The target is the FAD assembly factor SdhE from Candidatus Deianiraea vastatrix.

Target sequence (residues unprefixed): MDDKVKKLIYQSSHRGCKETDFLLTNFAQENCINMSERELKVYEEFLSENDWDIYNWIVTNSNYEERYSFIIRGIYNNINVQKL

Starting antibody Fv (heavy chain H: and light chain L:, each numbered sequentially): VH: DVQLQESGPSLVKPSQTLSLTCSVTGDSMRPLFLSWIRKFPGNRLEYMGFVFIQDQGDYNPSLKSRISITRDTSKNQYYLDLNSVTTEDTATYYCANMMNMYWGQGTLVTVSA VL: DIVLTQSPATLSVTPGNSVSLSCRASQSVGNNLHWYQQKSHESPRLLIKYAKTLESGIPSRFSGSGSGTDFTLSINSVETEDFGMYFCQQDSGDTKTFGGGTKLEIK

Backbone model:
């Protein structure tokens, strides 16, 4: 049991802003268990960003730091597929 | 640029369902979330809820028993249905993509016998 | 729900003077508070996001301050185009809520 993984999954779905909860919950549940230690640290830092910024990075797939790309592209691609 | 435009009846009778349409133009990608907000006489604003692109909705608890926000993927349109209206539901109704800061111009709906 | 209380309800000002508009939350919203302007016959327009960040295209005479429960929108040297309604809005609770608004009018 990895307490950091559990904490990050919880934080991804309990942000206060419902829109970002909707965007992050499934990604965190499906991916955090498989993240490297470095990726978990990056994800933790990503979760400290403002919800408005996170939302717009995902919607546009742009304007985010490159280190966040595995997060943003993962969510962006899933959203586009589900749209079909 | 994205443009949002509300449409629907301007007069609804008490106990009926208020139904409005929001048409989205000027964006090659559909908004992920579409929200409805209303402004009562006296300038009070109330957030009503949103629909997510996967058809999941999240609603203001005060309205949850009578509200539905839905979409039609083929028409790039979003809908508000508010059941069992009373005169207290008289308001200007806005659709918005609040996270991207786009608002429609609003449409006044009067609930009156 | 988080109640946002705006004061004063109406603020009369001569153009060129500076004003401050208050918004108080019933519980902490951190920095998740935003300010909108709404002029007659227009939709709301975002001015300030996250308490302090000026939205692109908004004049620098607008500024925001505060965190937690007490927030202020300041307008330095009010211009005639600034008259209208001002609303605060939070995005931290179970649902988004707006303040009751402050009407800024010419003295």
């Amino acid at each position: 049991m990895d307490d950091k993984v559990k904490k990050l999954i919880y934080q991804s779905s309990h942000r206060g802003c419902k829109e970002t909860d909707f965007l992050l919950t499934n990604f965190a549940q499906e991916n955090c268990i498989n993240m490297s230690e470095r990726e978990l640290k990056v994800y933790e830092e990503f979760l400290s960003e403002n919800d408005w910024d996170i939302y717009n990075w995902i919607v546009t797939n742009s304007n985010y730091e490159e280190r966040y790309s595995f997060i943003i592209r993962g969510i962006y691609n899933n959203i586009n597929v589900q749209k079909l | 640029d994205v443009q949002l435009q509300e449409s629907g009846p301007s007069l609804v009778k008490p106990s009926q369902t208020l139904s409005l349409t929001c048409s989205v133009t000027g964006d090659s990608m559909r908004p992920l979330f579409l929200s409805w907000i209303r402004k009562f006489p006296g300038n009070r604003l109330e957030y009503m809820g949103f629909v997510f692109i996967q058809d999941q909705g999240d609603y203001n608890p005060s309205l949850k028993s009578r509200i539905s926000i839905t979409r039609d993927t083929s028409k790039n349109q979003y809908y508000l249905d508010l059941n069992s209206v009373t005169t207290e539901d008289t308001a200007t109704y806005y659709c918005a993509n609040m996270m991207n800061m786009y608002w429609g111009q609003g449409t006044l709906v009067t609930v009156s016998a | 729900d988080i109640v946002l209380t705006q004061s004063p309800a109406t603020l009369s000002v001569t153009p060129g003077n500076s004003v401050s508009l208050s918004c108080r939350a019933s519980q902490s919203v951190g920095n998740n508070l935003h300010w909108y302007q709404q002029k007659s016959h227009e939709s709301p327009r975002l001015l300030i996001k996250y308490a302090k960040t000026l939205e692109s295209g908004i004049p620098s005479r607008f500024s925001g301050s505060g965190s937690g429960t007490d927030f202020t929108l300041s307008i330095n040297s009010v211009e005639t185009e600034d008259f209208g309604m001002y609303f605060c809005q939070q995005d931290s609770g179970d649902t988004k809520t707006f303040g009751g608004g402050t009407k800024l009018e010419i003295k």

All structures and binding effects described here are computed, and none has been measured.

## Mutant 1

With H:p.Phe50Tyr/H:p.Asn97Val/L:p.Gly93Ser, predicted affinity decreases sharply from the starting design, which remains the incumbent. In CDR-H2, H:Phe50 lies against Lys18, Glu19 and Phe22, whereas tyrosine only grazes Lys18. H:Val97 cannot keep the asparagine's hydrogen bond to Tyr55, and L:Ser93 makes no lasting contact. The pose shifts, and this mutant alone cannot apportion the blame.

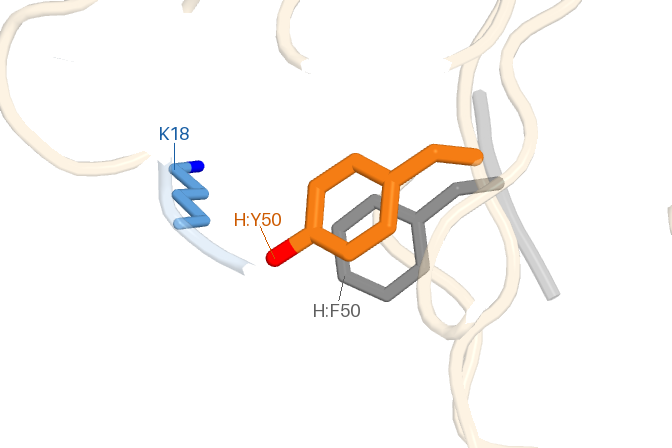
H:p.Phe50Tyr near Lys18, with the old binder laid onto the new pose; the old side chain is gray, the new orange and target residues blue. The close-ups each come from a single predicted structure, whose polar contacts are dashed; the description keeps to bonds found in a majority of the models.

## Mutant 2

H:p.Met29Val/H:p.Phe33Lys/H:p.Phe52Gly comes out far behind in the prediction. In the incumbent, H:Met29 touches Tyr76, H:Phe33 meets Glu19, Phe22, Leu23 and Tyr55, and H:Phe52 covers Phe22 and Leu23. The mutant cannot be placed reliably, plausibly because a largely hydrophobic patch loses both rings and receives a charge.

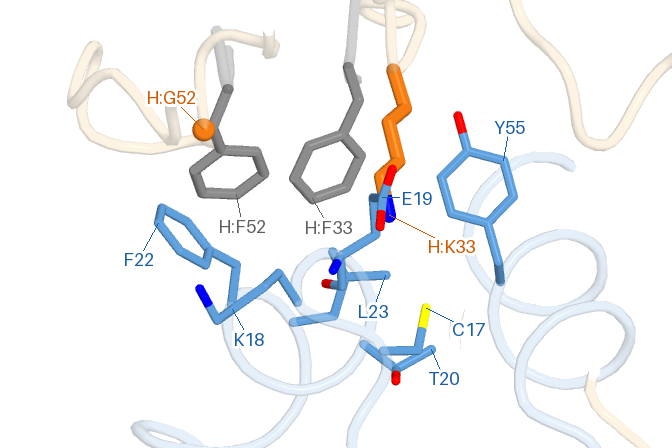
H:p.Phe33Lys/H:p.Phe52Gly laid onto the incumbent's pose, near Glu19, Phe22, Leu23 and Tyr55.

## Mutant 3

Predicted affinity increases with H:p.Asp58Tyr, making this the incumbent. The CDR-H2 aspartate touches Phe22 and forms a salt bridge with Lys18. Tyrosine instead rests against Lys18, while L:Asp94 takes over the salt bridge. The lysine may thus gain cover for its hydrocarbon stem while keeping a charged partner.

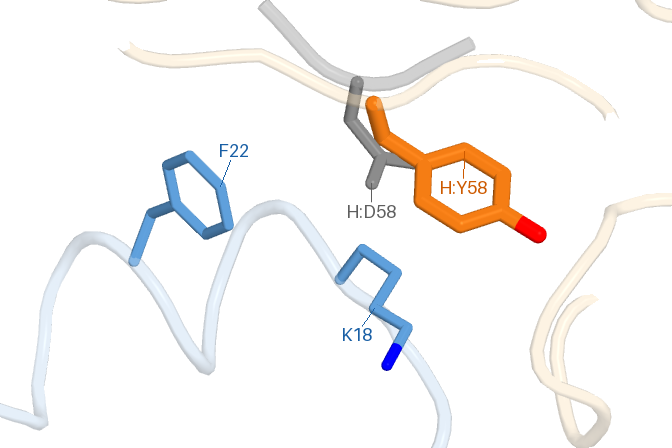
H:p.Asp58Tyr with Lys18 and Phe22.

## Mutant 4

H:p.Met29Ser/H:p.Gln56Ser is predicted to be harmless, but is not retained. Position 29 in CDR-H1 gives up its contacts, now with Val59 and Thr60, and position 56 largely withdraws from Phe22. H:Tyr58 reaches Phe22 instead, which may compensate.

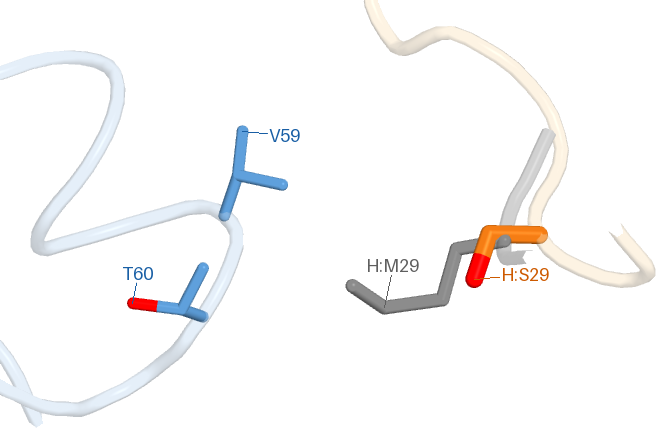
H:p.Met29Ser with Val59 and Thr60.

## Mutant 5

H:p.Ile53Leu leaves predicted affinity about level, and the incumbent stands. This CDR-H2 side chain moves from the target's terminal Leu84 to Gln82, and H:Arg30 also leaves Leu84. Either hydrophobic isomer seems to suit this end of the target.

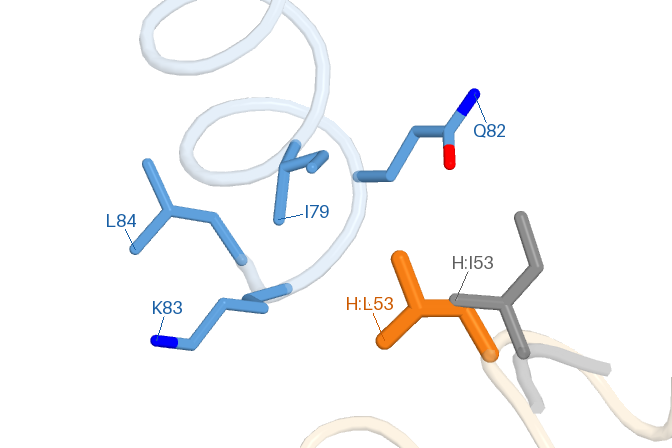
H:p.Ile53Leu among Ile79, Gln82, Lys83 and Leu84.

## Mutant 6

The prediction places H:p.Arg30Thr/H:p.Ile53Leu/H:p.Asn100Glu alongside the incumbent, which stays. Threonine loses the arginine's hydrogen bond to the Leu84 backbone, while H:Leu53 meets Ile79 and Gln82. In CDR-H3, the longer H:Glu100 lies against Tyr55 and hydrogen-bonds to it, where asparagine only brushes it. Gains and losses may cancel.

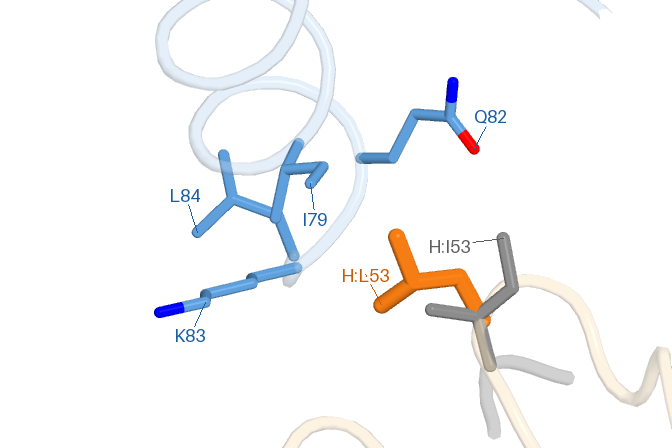
H:p.Ile53Leu near Ile79, Gln82, Lys83 and Leu84.

## Mutant 7

H:p.Phe33His/H:p.Met98Leu is predicted to be harmful. Histidine in CDR-H1 gains hydrogen bonds to Glu19 and Tyr55 but abandons Phe22 and Leu23. Position 98 only skims Trp52 before and after. Lost hydrophobic contact at position 33 is therefore the likelier cause, although the changes are not separated.

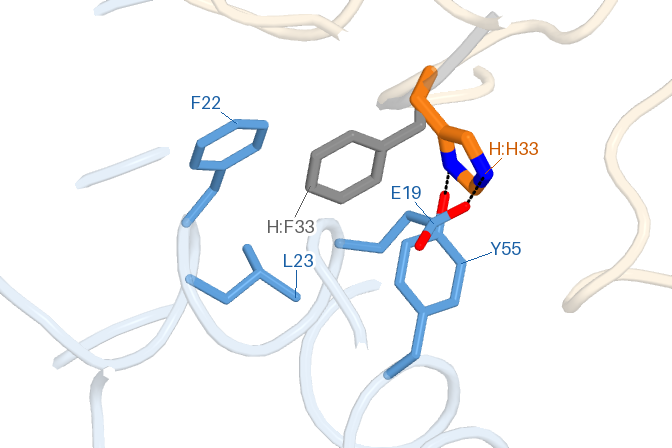
H:p.Phe33His with Glu19, Phe22, Leu23 and Tyr55.

## Mutant 8

Predicted affinity decreases with H:p.Arg30Glu/H:p.Asn100Lys/L:p.Gly93Pro. H:Lys100 meets Tyr55 and hydrogen-bonds to Asn56, and the L:Pro93 backbone bonds to Lys18. However, H:Glu30 forfeits the arginine's hold on Leu84, H:Met99 loses its backbone bond to Asn56, and L:Asp91 leaves Cys17. The contacts single out no cause.

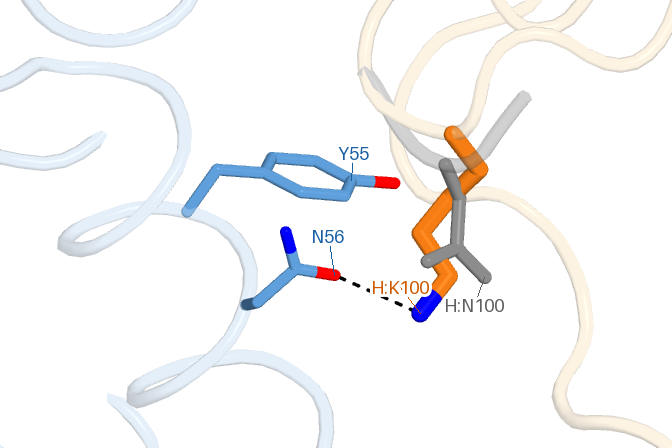
H:p.Asn100Lys with Tyr55 and Asn56.

## Mutant 9

Alone, H:p.Met29Ser makes no appreciable difference to the prediction, and the incumbent is kept. The short, polar serine again loses Val59 and Thr60, while H:Asn100 recovers a hydrogen bond to Tyr55. The methionine's contacts appear dispensable.

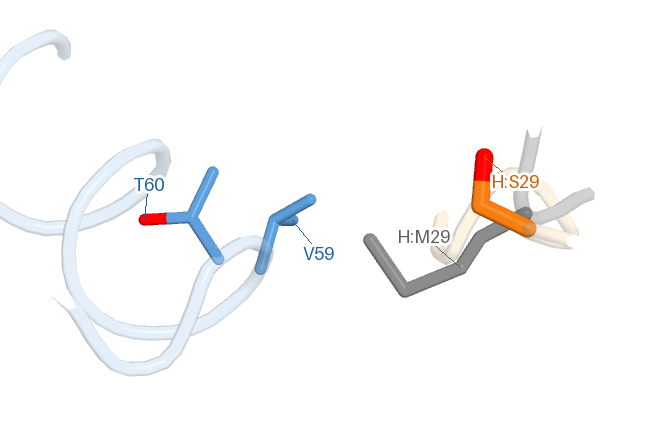
H:p.Met29Ser beside Val59 and Thr60.

## Mutant 10

By itself, H:p.Phe50Tyr brings a large decrease in predicted affinity. As in mutant 1, the ring loses Glu19 and Phe22 and scarcely reaches Lys18, while H:Phe52 slips off Leu23. The site probably has no room for the added hydroxyl, which could be enough to explain the earlier result.

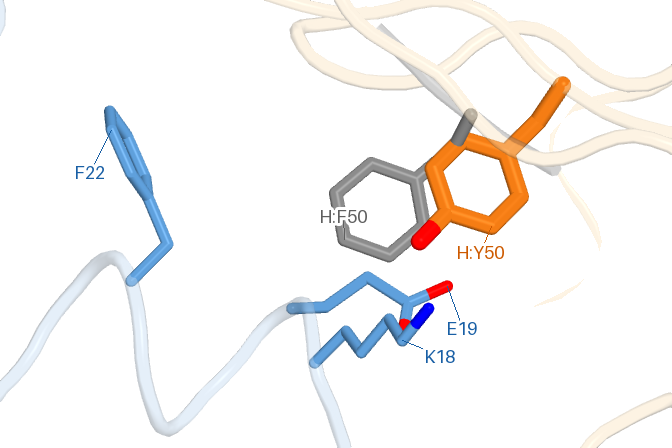
H:p.Phe50Tyr with Lys18, Glu19 and Phe22.

## Mutant 11

H:p.Leu32Asn comes out behind in the prediction. The CDR-H1 leucine nestles among Tyr55, Val59, Ile79 and Leu84, whereas asparagine keeps only a faint contact with Tyr55. Since the side chains are similar in size, the loss suggests that this nonpolar surface suits a polar amide poorly.

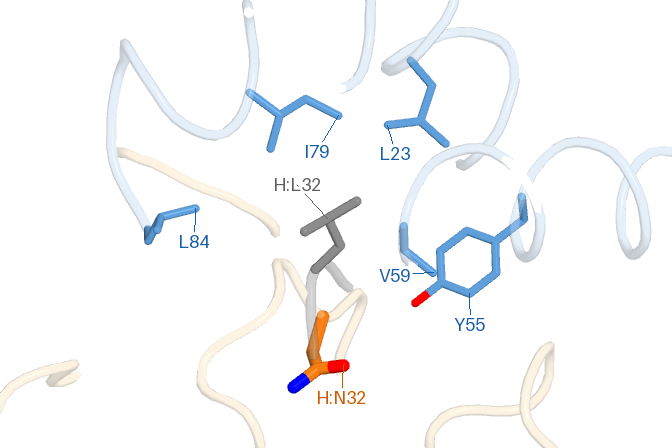
H:p.Leu32Asn among Leu23, Tyr55, Val59, Ile79 and Leu84.

## Mutant 12

Predicted affinity is essentially unchanged by L:p.Ser92Thr, which is not carried forward. Both serine and threonine at this CDR-L3 position merely brush Gly16, so the extra methyl group seems to have little to engage.

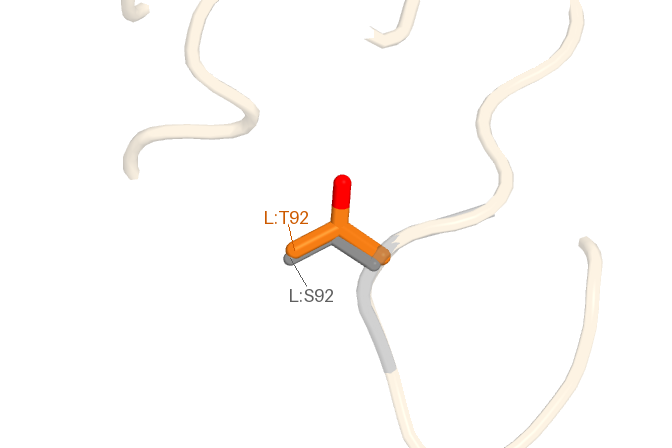
L:p.Ser92Thr, with no target residue close enough to be drawn.

## Mutant 13

H:p.Ile53Leu/H:p.Gly57Thr/H:p.Asn100Glu comes out ahead in the prediction and becomes the incumbent. H:Leu53 trades Leu84 for Ile79, Gln82 and Lys83, and H:Glu100 again hydrogen-bonds to Tyr55. H:Thr57, like glycine, hardly meets Phe22, but neighbouring H:Tyr58 now does. Threonine may stiffen the loop, although the neutral mutant 6 also differs at position 30, so no single change earns the credit.

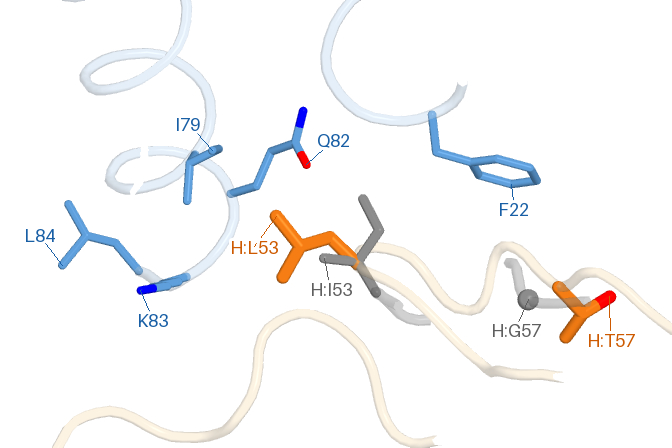
H:p.Ile53Leu/H:p.Gly57Thr with Phe22, Ile79, Gln82, Lys83 and Leu84.

## Mutant 14

H:p.Met29Ser/H:p.Tyr58Asp is predicted to be harmless, leaving the incumbent in place. Position 29 loses only a marginal contact with Lys83. Aspartate keeps the tyrosine's contacts with Lys18 and Phe22 and restores its own salt bridge to the lysine. The advantage of tyrosine in mutant 3 may therefore depend on the surrounding sequence.

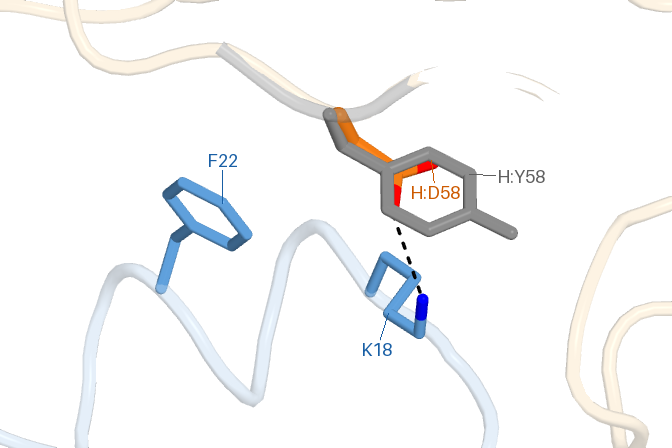
H:p.Tyr58Asp beside Lys18 and Phe22.

## Mutant 15

H:p.Met29Ser/H:p.Phe33Met is predicted to be helpful, and both changes enter the incumbent. Position 29 stays at the fringe, near Lys83. H:Met33 releases Phe22 but keeps Glu19, Leu23 and Tyr55. Meanwhile, H:Arg30 and H:Leu32 reach Val59, and framework H:Tyr47 hydrogen-bonds to Glu19. Given the earlier neutrality of H:Ser29, the flexible, nonpolar methionine is the likelier contributor, though it is not tested alone.

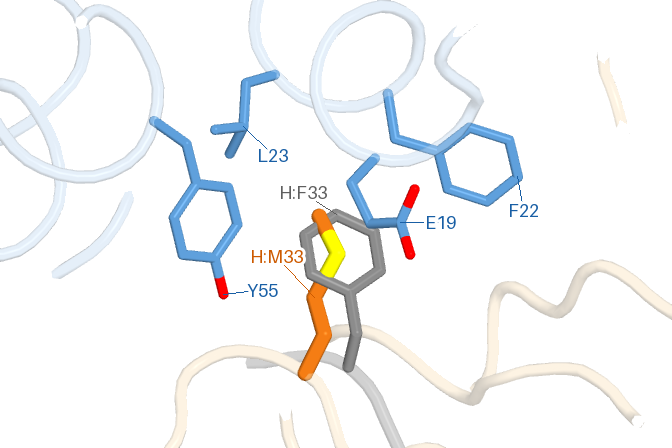
H:p.Phe33Met with Glu19, Phe22, Leu23 and Tyr55.

## Mutant 16

Predicted affinity decreases steeply with H:p.Leu53Ile/L:p.Asp91Gln. Isoleucine keeps Ile79 and Gln82 but loses Lys83. In CDR-L3, glutamine still touches Cys17 and removes a like charge near Glu19, yet loses the aspartate's hydrogen bond to Trp52. Because the isomers at position 53 perform alike in mutant 5, suspicion falls on the glutamine, without proof.

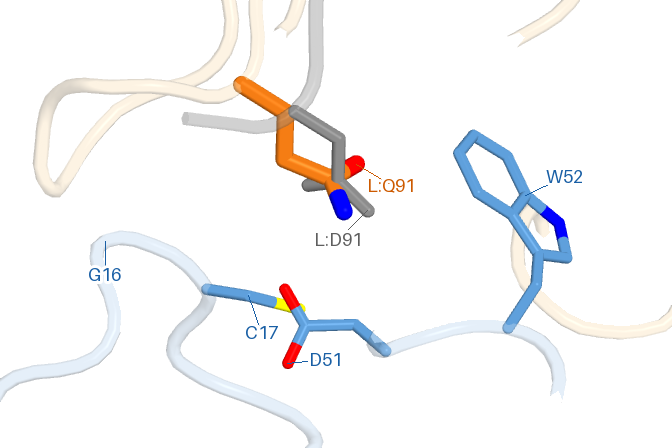
L:p.Asp91Gln with Gly16, Cys17, Asp51 and Trp52.

## The final design

Mutant 15 is the best overall and comes out far ahead of the start in the prediction, with a confidently modelled interface. It carries H:p.Met29Ser/H:p.Phe33Met/H:p.Ile53Leu/H:p.Gly57Thr/H:p.Asp58Tyr/H:p.Asn100Glu.

Final sequence: VH: DVQLQESGPSLVKPSQTLSLTCSVTGDSSRPLMLSWIRKFPGNRLEYMGFVFLQDQTYYNPSLKSRISITRDTSKNQYYLDLNSVTTEDTATYYCANMMEMYWGQGTLVTVSA VL: DIVLTQSPATLSVTPGNSVSLSCRASQSVGNNLHWYQQKSHESPRLLIKYAKTLESGIPSRFSGSGSGTDFTLSINSVETEDFGMYFCQQDSGDTKTFGGGTKLEIK

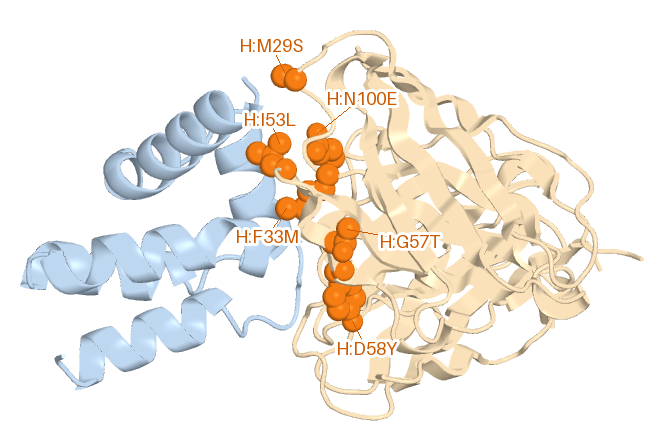
The whole final complex, with the target pale blue, the binder pale orange and side chains that differ from the start as orange spheres.

The predictions favor a hydrophobic heavy-chain core. H:Phe50 and H:Phe52 cover the region from Lys18 to Leu23, H:Met33 bridges Leu23 and Tyr55, and H:Leu32 fills the surface formed by Tyr55, Val59 and Ile79. An aliphatic residue at heavy position 53 suits Ile79 and Gln82, while H:Met99 and L:Tyr50 help enclose Trp52.

Around this core, the favored design supplies polar partners: H:Asn97 and H:Glu100 for Tyr55, L:Lys96 and H:Tyr47 for Glu19, and L:Asp91 for Trp52. Lys18 accepts tyrosine or, in some contexts, aspartate at heavy position 58. Heavy position 29 and light position 92 tolerate the small polar residues tried.

The predictions most clearly disfavor tyrosine at heavy position 50 and asparagine at 32. On the weaker evidence of combined changes, they also argue against histidine or lysine at heavy position 33, glycine at 52, and glutamine in place of L:Asp91.